The target is the PRC barrel domain of ribosome maturation factor RimM from Cereibacter sphaeroides.

Target sequence: DDEFYHADLIGLEVRDTGGALLGRVHAVHNHGAGDILEIAGAVGREGLLLPFTRAVVPTVDLAAGRIVADPPEGL

Starting minibinder sequence: LEYLRWLLRNHRAVIDNNGSAYDAFLIGRTFARAAKRMSEKHPKVRPEVVRKAEELRRYIDKKEAQGDGSKEVLETIYRQMQEILNLLQ

Folding the sequences together gives this model.
Amino acid sequence: DDEFYHADLIGLEVRDTGGALLGRVHAVHNHGAGDILEIAGAVGREGLLLPFTRAVVPTVDLAAGRIVADPPEGL
Amino acid sequence: LEYLRWLLRNHRAVIDNNGSAYDAFLIGRTFARAAKRMSEKHPKVRPEVVRKAEELRRYIDKKEAQGDGSKEVLETIYRQMQEILNLLQ
């Protein structure tokens, strides 16, 4: 079971699979169509919205304070 | 295209569940940016996709600046998102 409390995700660093910093988790939303991670972009970047799914977010490491994301095509 | 469809579903969900206009505007802006990037793989429709995505972004910015997150505004954003997605499918 890989469910996570939304509050535990807030503030985690988000990097892509190549190690590039995408930003930090600002909020988690769910409007009835699944969990959405709102990523506050790194300095000078617009934010991102990511589906919180195993395909898009293969790694959540709470101890390291980090999420690794494999963003969908088009992001 | 699955990402754009996911965004569209979530925008609809915000409207249908009386979610905040902030979330709907954020989803719409994200959609516009992603659609422009994805149009790089669709050169015949890219000029029209870029034009419509820029129009959508300007509409959202205008309505947010006005403080107008009415359902009518959110439905207009949704319809414009659908139009863009249809061009790419």

All structures and changes in binding described here are predictions, not measurements.

## Design 1: Ala34Thr

Binder Ala34, in helix 2, only grazes target Gly74. What does Ala34Thr do to the complex?

Predicted affinity is essentially unchanged, and the starting design stays. The threonine brushes target Gly74 and Leu75, probably too lightly for its extra bulk to matter.

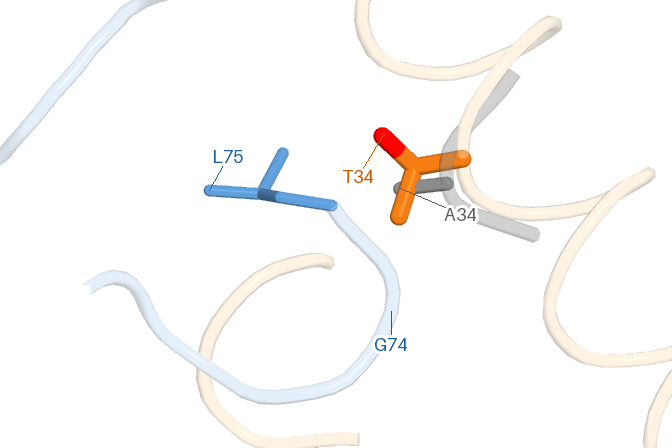
Ala34Thr beside target Gly74 and Leu75, with the old side chain in gray, the new one in orange and target residues in blue. Here and below, any dashes link polar atoms that lie close in one sampled model; a bond that most other predictions lack is treated as absent in the text.

## Design 2: Asn10Gln/Gly19Lys

In the binder, Asn10 of helix 1 rests against target Ile36, while loop residue Gly19 has no lasting target contact. How does Asn10Gln/Gly19Lys fare?

Predicted affinity increases, and both swaps are carried forward. Gln10 keeps the contact with target Ile36, lies against Ala33 and hydrogen bonds to its backbone. Lys19 meets target His31, although binder Asp23 loses its hydrogen bond to that residue. The longer reach of either new side chain may help, but neither can be credited alone.

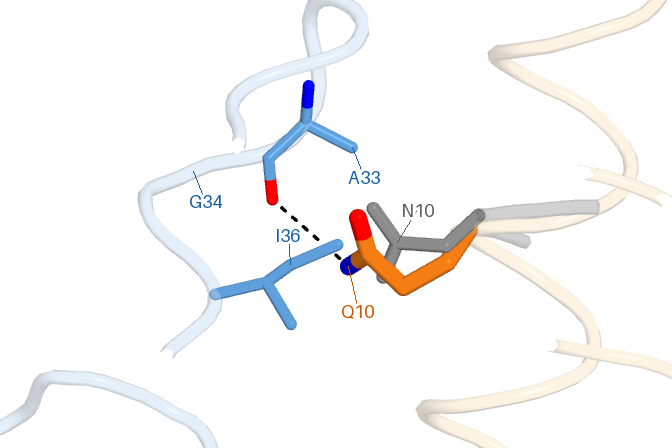
Asn10Gln with target Ala33, Gly34 and Ile36.

## Design 3: Asp23Leu/Met38Glu

Along binder helix 2, Asp23 touches target His31, and Met38 lies against target Glu73 and Gly74. What follows from Asp23Leu/Met38Glu?

The pair is predicted to destabilize the complex relative to the best design so far, and is dropped. Leu23 contacts target His29 and His31, but Glu38 has no steady partner. Binder Gln10 trades its hydrogen bond to target Ala33 for one to His31, and binder Tyr22 gains one to target Glu38. Repulsion between the new glutamate and target Glu73 is plausible, though the leucine could also contribute.

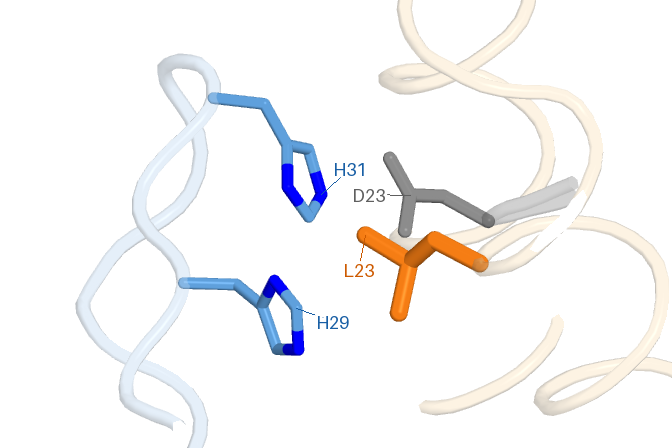
Asp23Leu with target His29 and His31.

## Design 4: Leu7Trp

Binder Leu7, in helix 1, just reaches target Leu49. What happens when Leu7Trp puts a large aromatic ring there?

Predicted affinity decreases, so leucine stays. Trp7 covers target Ile36, Leu49, Leu50 and Pro51, the patch already used by binder Trp6, which loses its Leu49 contact. Binder Tyr3 gives up target Leu75 and its hydrogen bond to the Leu49 backbone, instead touching Pro51 and Val56 and bonding to Glu73. The new ring seems to compete with well-placed neighbors.

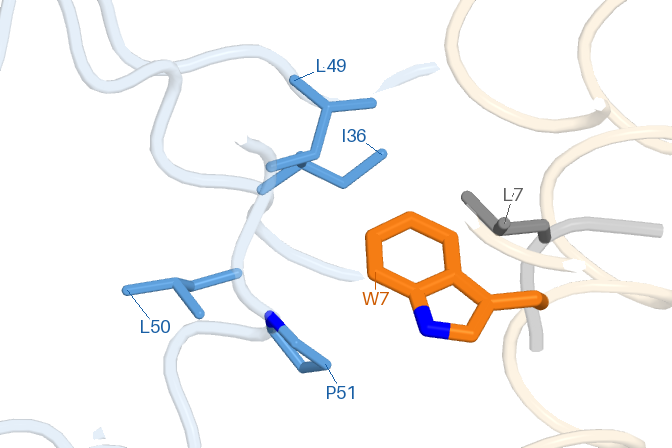
Leu7Trp with target Ile36, Leu49, Leu50 and Pro51.

## Design 5: Asp23Glu

Binder Asp23 sits against target His31. How does the complex respond to Asp23Glu, which keeps the charge and lengthens the side chain?

This swap is predicted to destabilize the complex and is not kept. Glu23 touches target His29 and His31 and hydrogen bonds to both, so the contacts alone do not explain the loss. Immobilizing a flexible acid and removing its surrounding water may cost more than those bonds return.

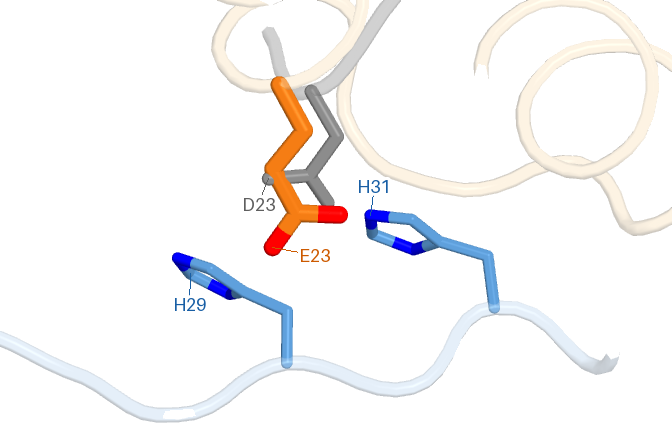
Asp23Glu with target His29 and His31.

## Design 6: Gln10Phe/Arg57Lys

Binder Gln10 hydrogen bonds to the backbone of target Ala33 and touches Ala33 and Ile36. Binder Arg57, in helix 3, has no persistent target contact at this stage. What is the effect of Gln10Phe/Arg57Lys?

Predicted affinity decreases sharply, and both swaps are discarded. The binder can no longer be placed reliably on the target. Phenylalanine's ring cannot make glutamine's hydrogen bond, which makes it the likelier cause, although this design does not separate the swaps.

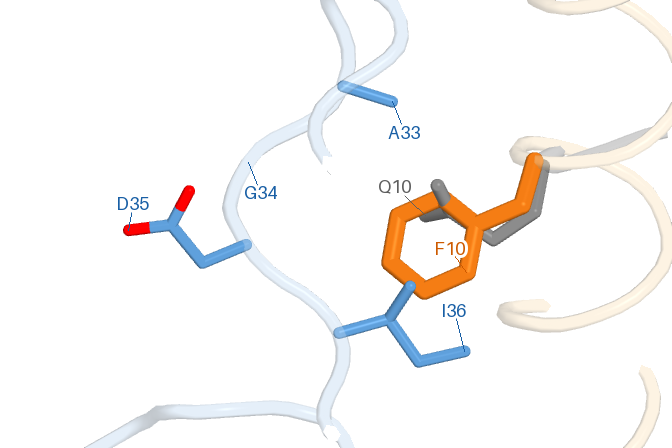
Gln10Phe with target Ala33, Gly34, Asp35 and Ile36.

## Design 7: Thr30His

Binder Thr30, in helix 2, leans on target Leu49. What does Thr30His change?

It is predicted to stabilize the complex and joins the best design so far. His30 lies against target Leu48 as well as Leu49. Its flat ring probably covers this nonpolar stretch of strand more fully than the short, branched threonine can.

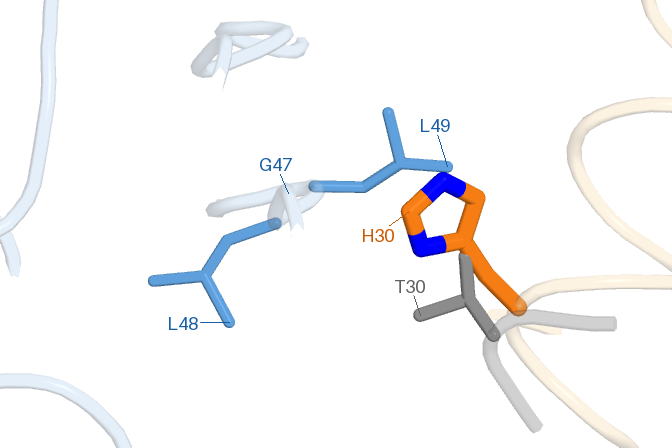
Thr30His with target Gly47, Leu48 and Leu49.

## Design 8: Leu26His

One helical turn away, binder Leu26 also contacts target Leu49. How does Leu26His compare?

Predicted affinity holds about level, and Leu26 remains. His26 keeps the contact with target Leu49 and adds a hydrogen bond to target Glu38. That bond may simply offset the cost of putting a polar ring where a hydrophobic side chain was.

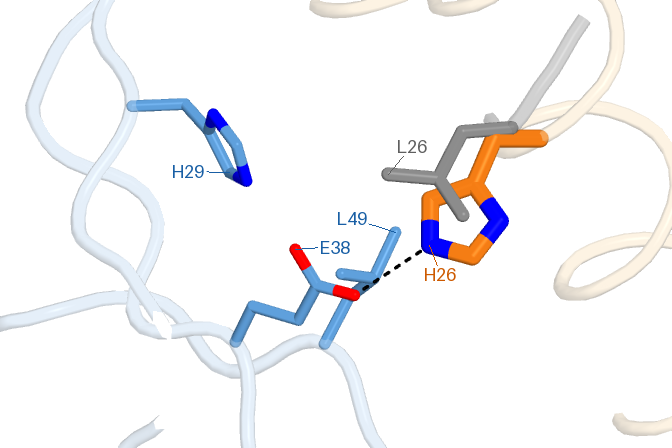
Leu26His with target His29, Glu38 and Leu49.

## Design 9: Asp23His

Binder Asp23 still rests on target His31. What comes of Asp23His, which replaces the acid with a ring?

Predicted affinity increases, and His23 is carried forward. It lies against target His29 and His31. Leucine and glutamate also reach both residues in less favorable designs, so reach alone is unlikely to be the reason. A largely neutral, polar ring may fit especially well against the target's histidine rings.

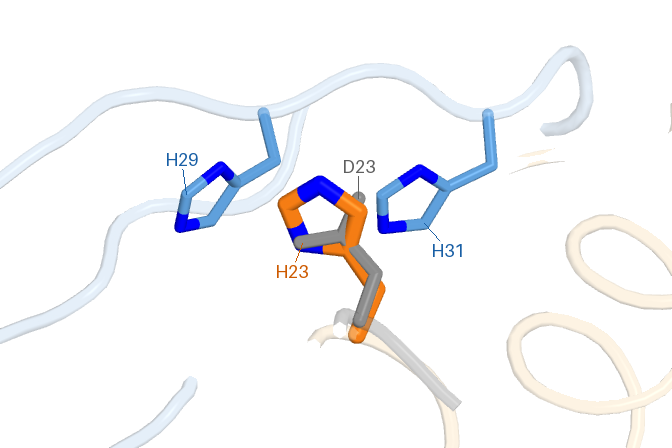
Asp23His with target His29 and His31.

## Design 10: Glu40Ala

Binder Glu40, in helix 2, makes no sustained contact with the target. What does removing its charge with Glu40Ala do?

The predicted stability of the complex is about the same, and the swap is not adopted. Ala40 does not engage the target either, which suggests that this position contributes little to the interface.

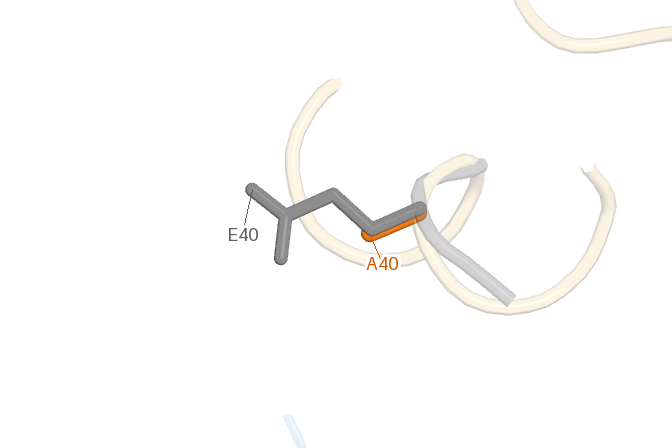
Glu40Ala, with no target residue near enough to be drawn.

## Design 11: Gln80Arg

Binder Gln80, in helix 4, has no regular partner on the target. What does adding a positive charge with Gln80Arg do?

There is no appreciable change in predicted affinity, so Gln80 stays. Arg80 likewise finds no partner. Although the target is acidic overall, the added charge is presumably too remote to help.

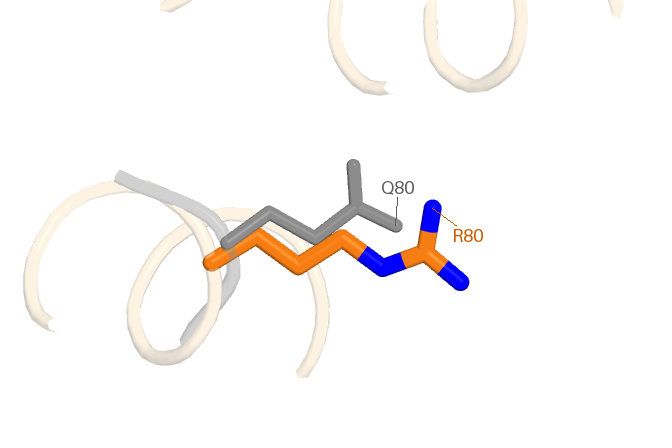
Gln80Arg, with no target residue near enough to be drawn.

## Design 12: Gln10Lys

Binder Gln10 sits against target Ala33 and Ile36 and bonds to the Ala33 backbone. How does Gln10Lys fare?

It is predicted to destabilize the complex severely and is rejected. No dependable bound arrangement emerges, so new contacts cannot be described. As a lone swap, it shows that position 10 is sensitive. Lysine has the length, but its charged tip may be a poor substitute for a neutral amide beside these nonpolar residues.

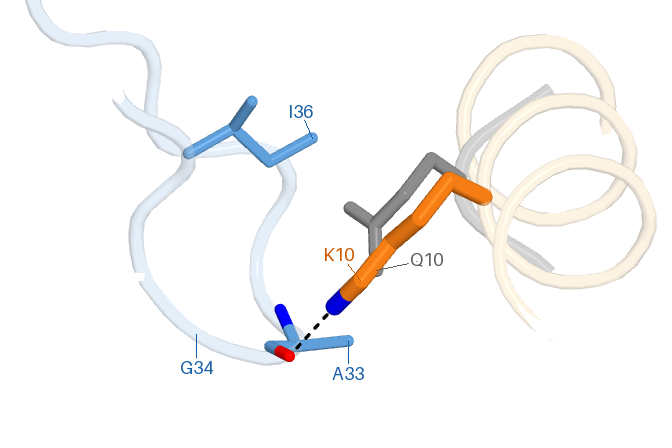
Gln10Lys with target Ala33, Gly34 and Ile36.

## Design 13: Tyr3Gln/Ile27Lys

Binder Tyr3, in helix 1, hydrogen bonds to the backbone of target Leu49 and contacts Leu49, Pro72 and Leu75. Binder Ile27, in helix 2, skims target His31 and Leu49. What results from Tyr3Gln/Ile27Lys?

Predicted affinity decreases greatly, and neither swap is kept. The binder's position on the target becomes uncertain. Losing the tyrosine ring probably removes useful packing, and lysine may bring a charge too near target Leu49. Either or both could be responsible.

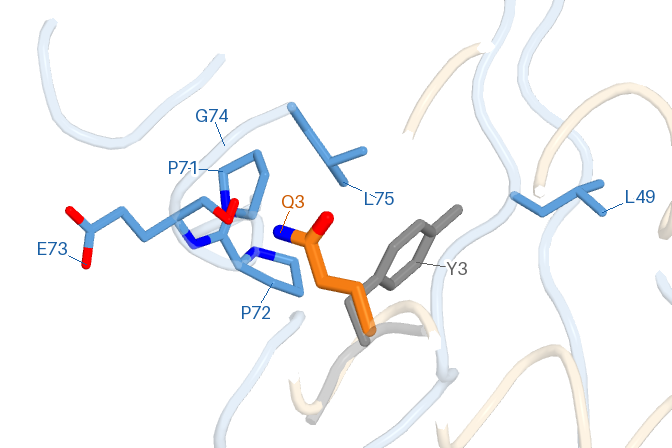
Tyr3Gln, overlaid on the earlier design's pose, with target Leu49, Pro71, Pro72, Glu73, Gly74 and Leu75.

## Design 14: Tyr22Arg/His30Gln

In binder helix 2, Tyr22 lightly touches target Glu38, while His30 covers target Leu48 and Leu49. Where does Tyr22Arg/His30Gln leave the complex?

Together the swaps are predicted to destabilize it, and the best design so far stands. Arg22 forms a salt bridge with target Glu38, and Gln30 still touches both leucines, so the contacts offer no clear explanation. Glutamine may cover the strand less well than a ring, or arginine may cost more than its salt bridge repays.

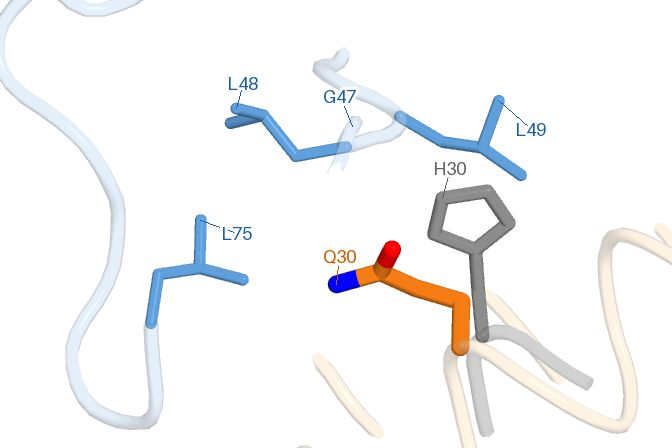
His30Gln with target Gly47, Leu48, Leu49 and Leu75.

## Design 15: Gln10Ile/Arg37His

Binder Gln10 contacts target Ile36 and Ala33, bonding to the latter's backbone. Binder Arg37, in helix 2, only brushes target Gly74 and Leu75. What does Gln10Ile/Arg37His bring?

A large decrease in predicted affinity follows, and the pair is set aside. Ile10 retains only target Ile36, whereas His37 settles against target Gly74 and Leu75 and hydrogen bonds to the Gly74 backbone. Losing the hold on target Ala33 would fit the other results at position 10, though His37 is not tested alone.

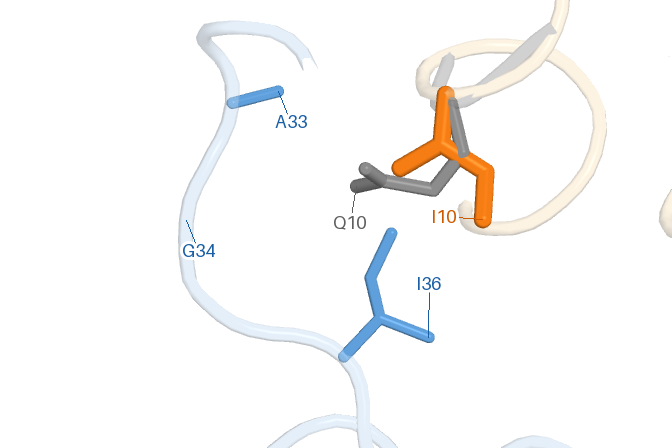
Gln10Ile with target Ala33, Gly34 and Ile36.

## Design 16: His30Thr

Binder His30 spans target Leu48 and Leu49. With binder His23 now in place, what happens when His30Thr restores the starting residue?

Predicted affinity decreases, so His30 is retained. Thr30 reaches only target Leu49, and a hydrogen bond gained between binder Tyr22 and target Glu38 does not make up the difference. This supports the idea that the ring's broader coverage is useful.

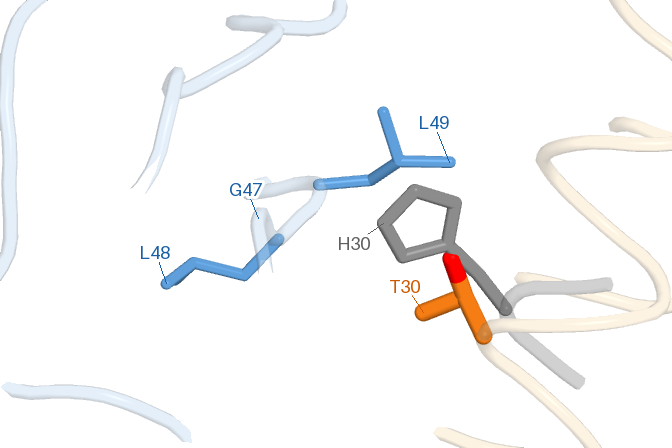
His30Thr with target Gly47, Leu48 and Leu49.

## Design 17: His23Thr

Binder His23 lies against target His29 and His31. How does the smaller side chain of His23Thr perform?

The swap is predicted to destabilize the complex, and His23 stays. Thr23 touches and hydrogen bonds to target His31 but misses His29. As with glutamate here, hydrogen bonding appears to be worth less than the fit of a ring.

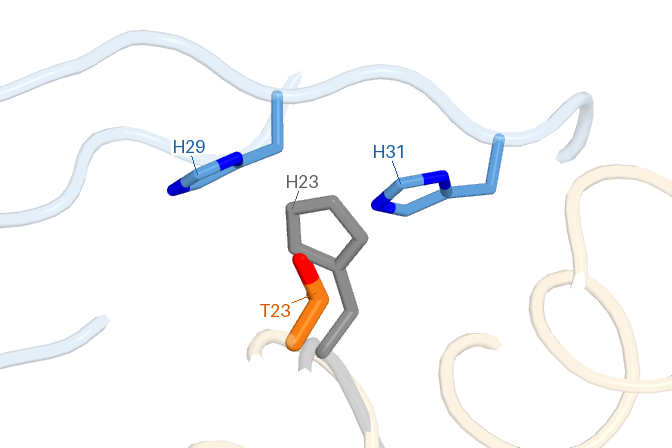
His23Thr with target His29 and His31.

## Design 18: Asn17Leu

Binder Asn17, in helix 1, hydrogen bonds to the backbone of target His31. What is the effect of Asn17Leu, which brings in a nonpolar side chain of similar size?

Predicted affinity decreases steeply, and asparagine is kept. Leu17 makes only glancing contact with target His31 and Gly32. Its side chain cannot hydrogen bond, so it likely gives up an anchor and gains little packing in return.

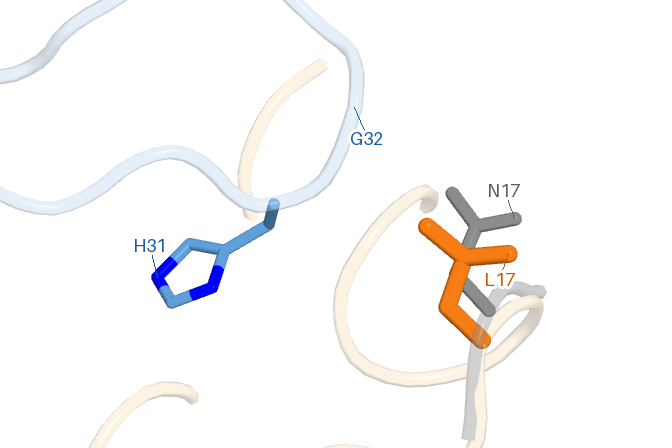
Asn17Leu with target His31 and Gly32.

## The resulting binder

The best design overall is design 9, which carries Asn10Gln/Gly19Lys/Asp23His/Thr30His. Its predicted affinity is far higher than that of the starting design, and its interface is modelled with confidence.

Final sequence: LEYLRWLLRQHRAVIDNNKSAYHAFLIGRHFARAAKRMSEKHPKVRPEVVRKAEELRRYIDKKEAQGDGSKEVLETIYRQMQEILNLLQ

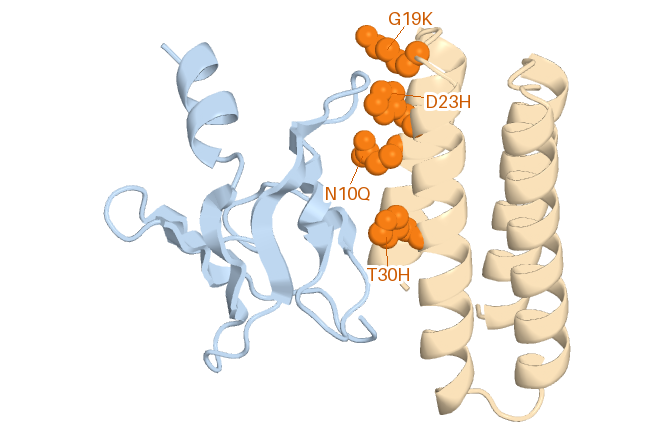
The whole final complex, with the target in pale blue, the binder in pale orange and side chains that differ from the start as orange spheres.

## What this target wants

The predictions favor neutral amides that reach the backbone of the target loop from His31 to Ala33: glutamine at binder position 10 and asparagine at 17. A lone swap at either position greatly lowers predicted affinity. Binder Ala13, Val14 and Lys19 gather around target His31, and histidine is the best residue tried at binder position 23, facing target His29 and His31.

Around the target strand from Leu48 to Pro51, the predictions favor well-spaced rings and nonpolar surface, supplied by binder Tyr3, Trp6, Leu26 and His30. Tyr3 also bonds to that strand's backbone, and position 26 tolerates histidine. Binder Arg33 and Lys41 form salt bridges with target Glu46 and Glu73, and binder Met38 rests on target Gly74, although no design isolates their contributions.

The predictions argue against charged or hydrophobic replacements for binder Gln10, leucine at 17, glutamate or threonine at 23, and a bulky ring at 7 that crowds its neighbors. With less certainty, they also disfavor losing binder Tyr3 or placing an acid near target Glu73. The swaps away from the interface make little difference, and an extra hydrogen bond or salt bridge is no guarantee of higher predicted affinity, especially when an existing backbone bond or a well-fitted ring is lost.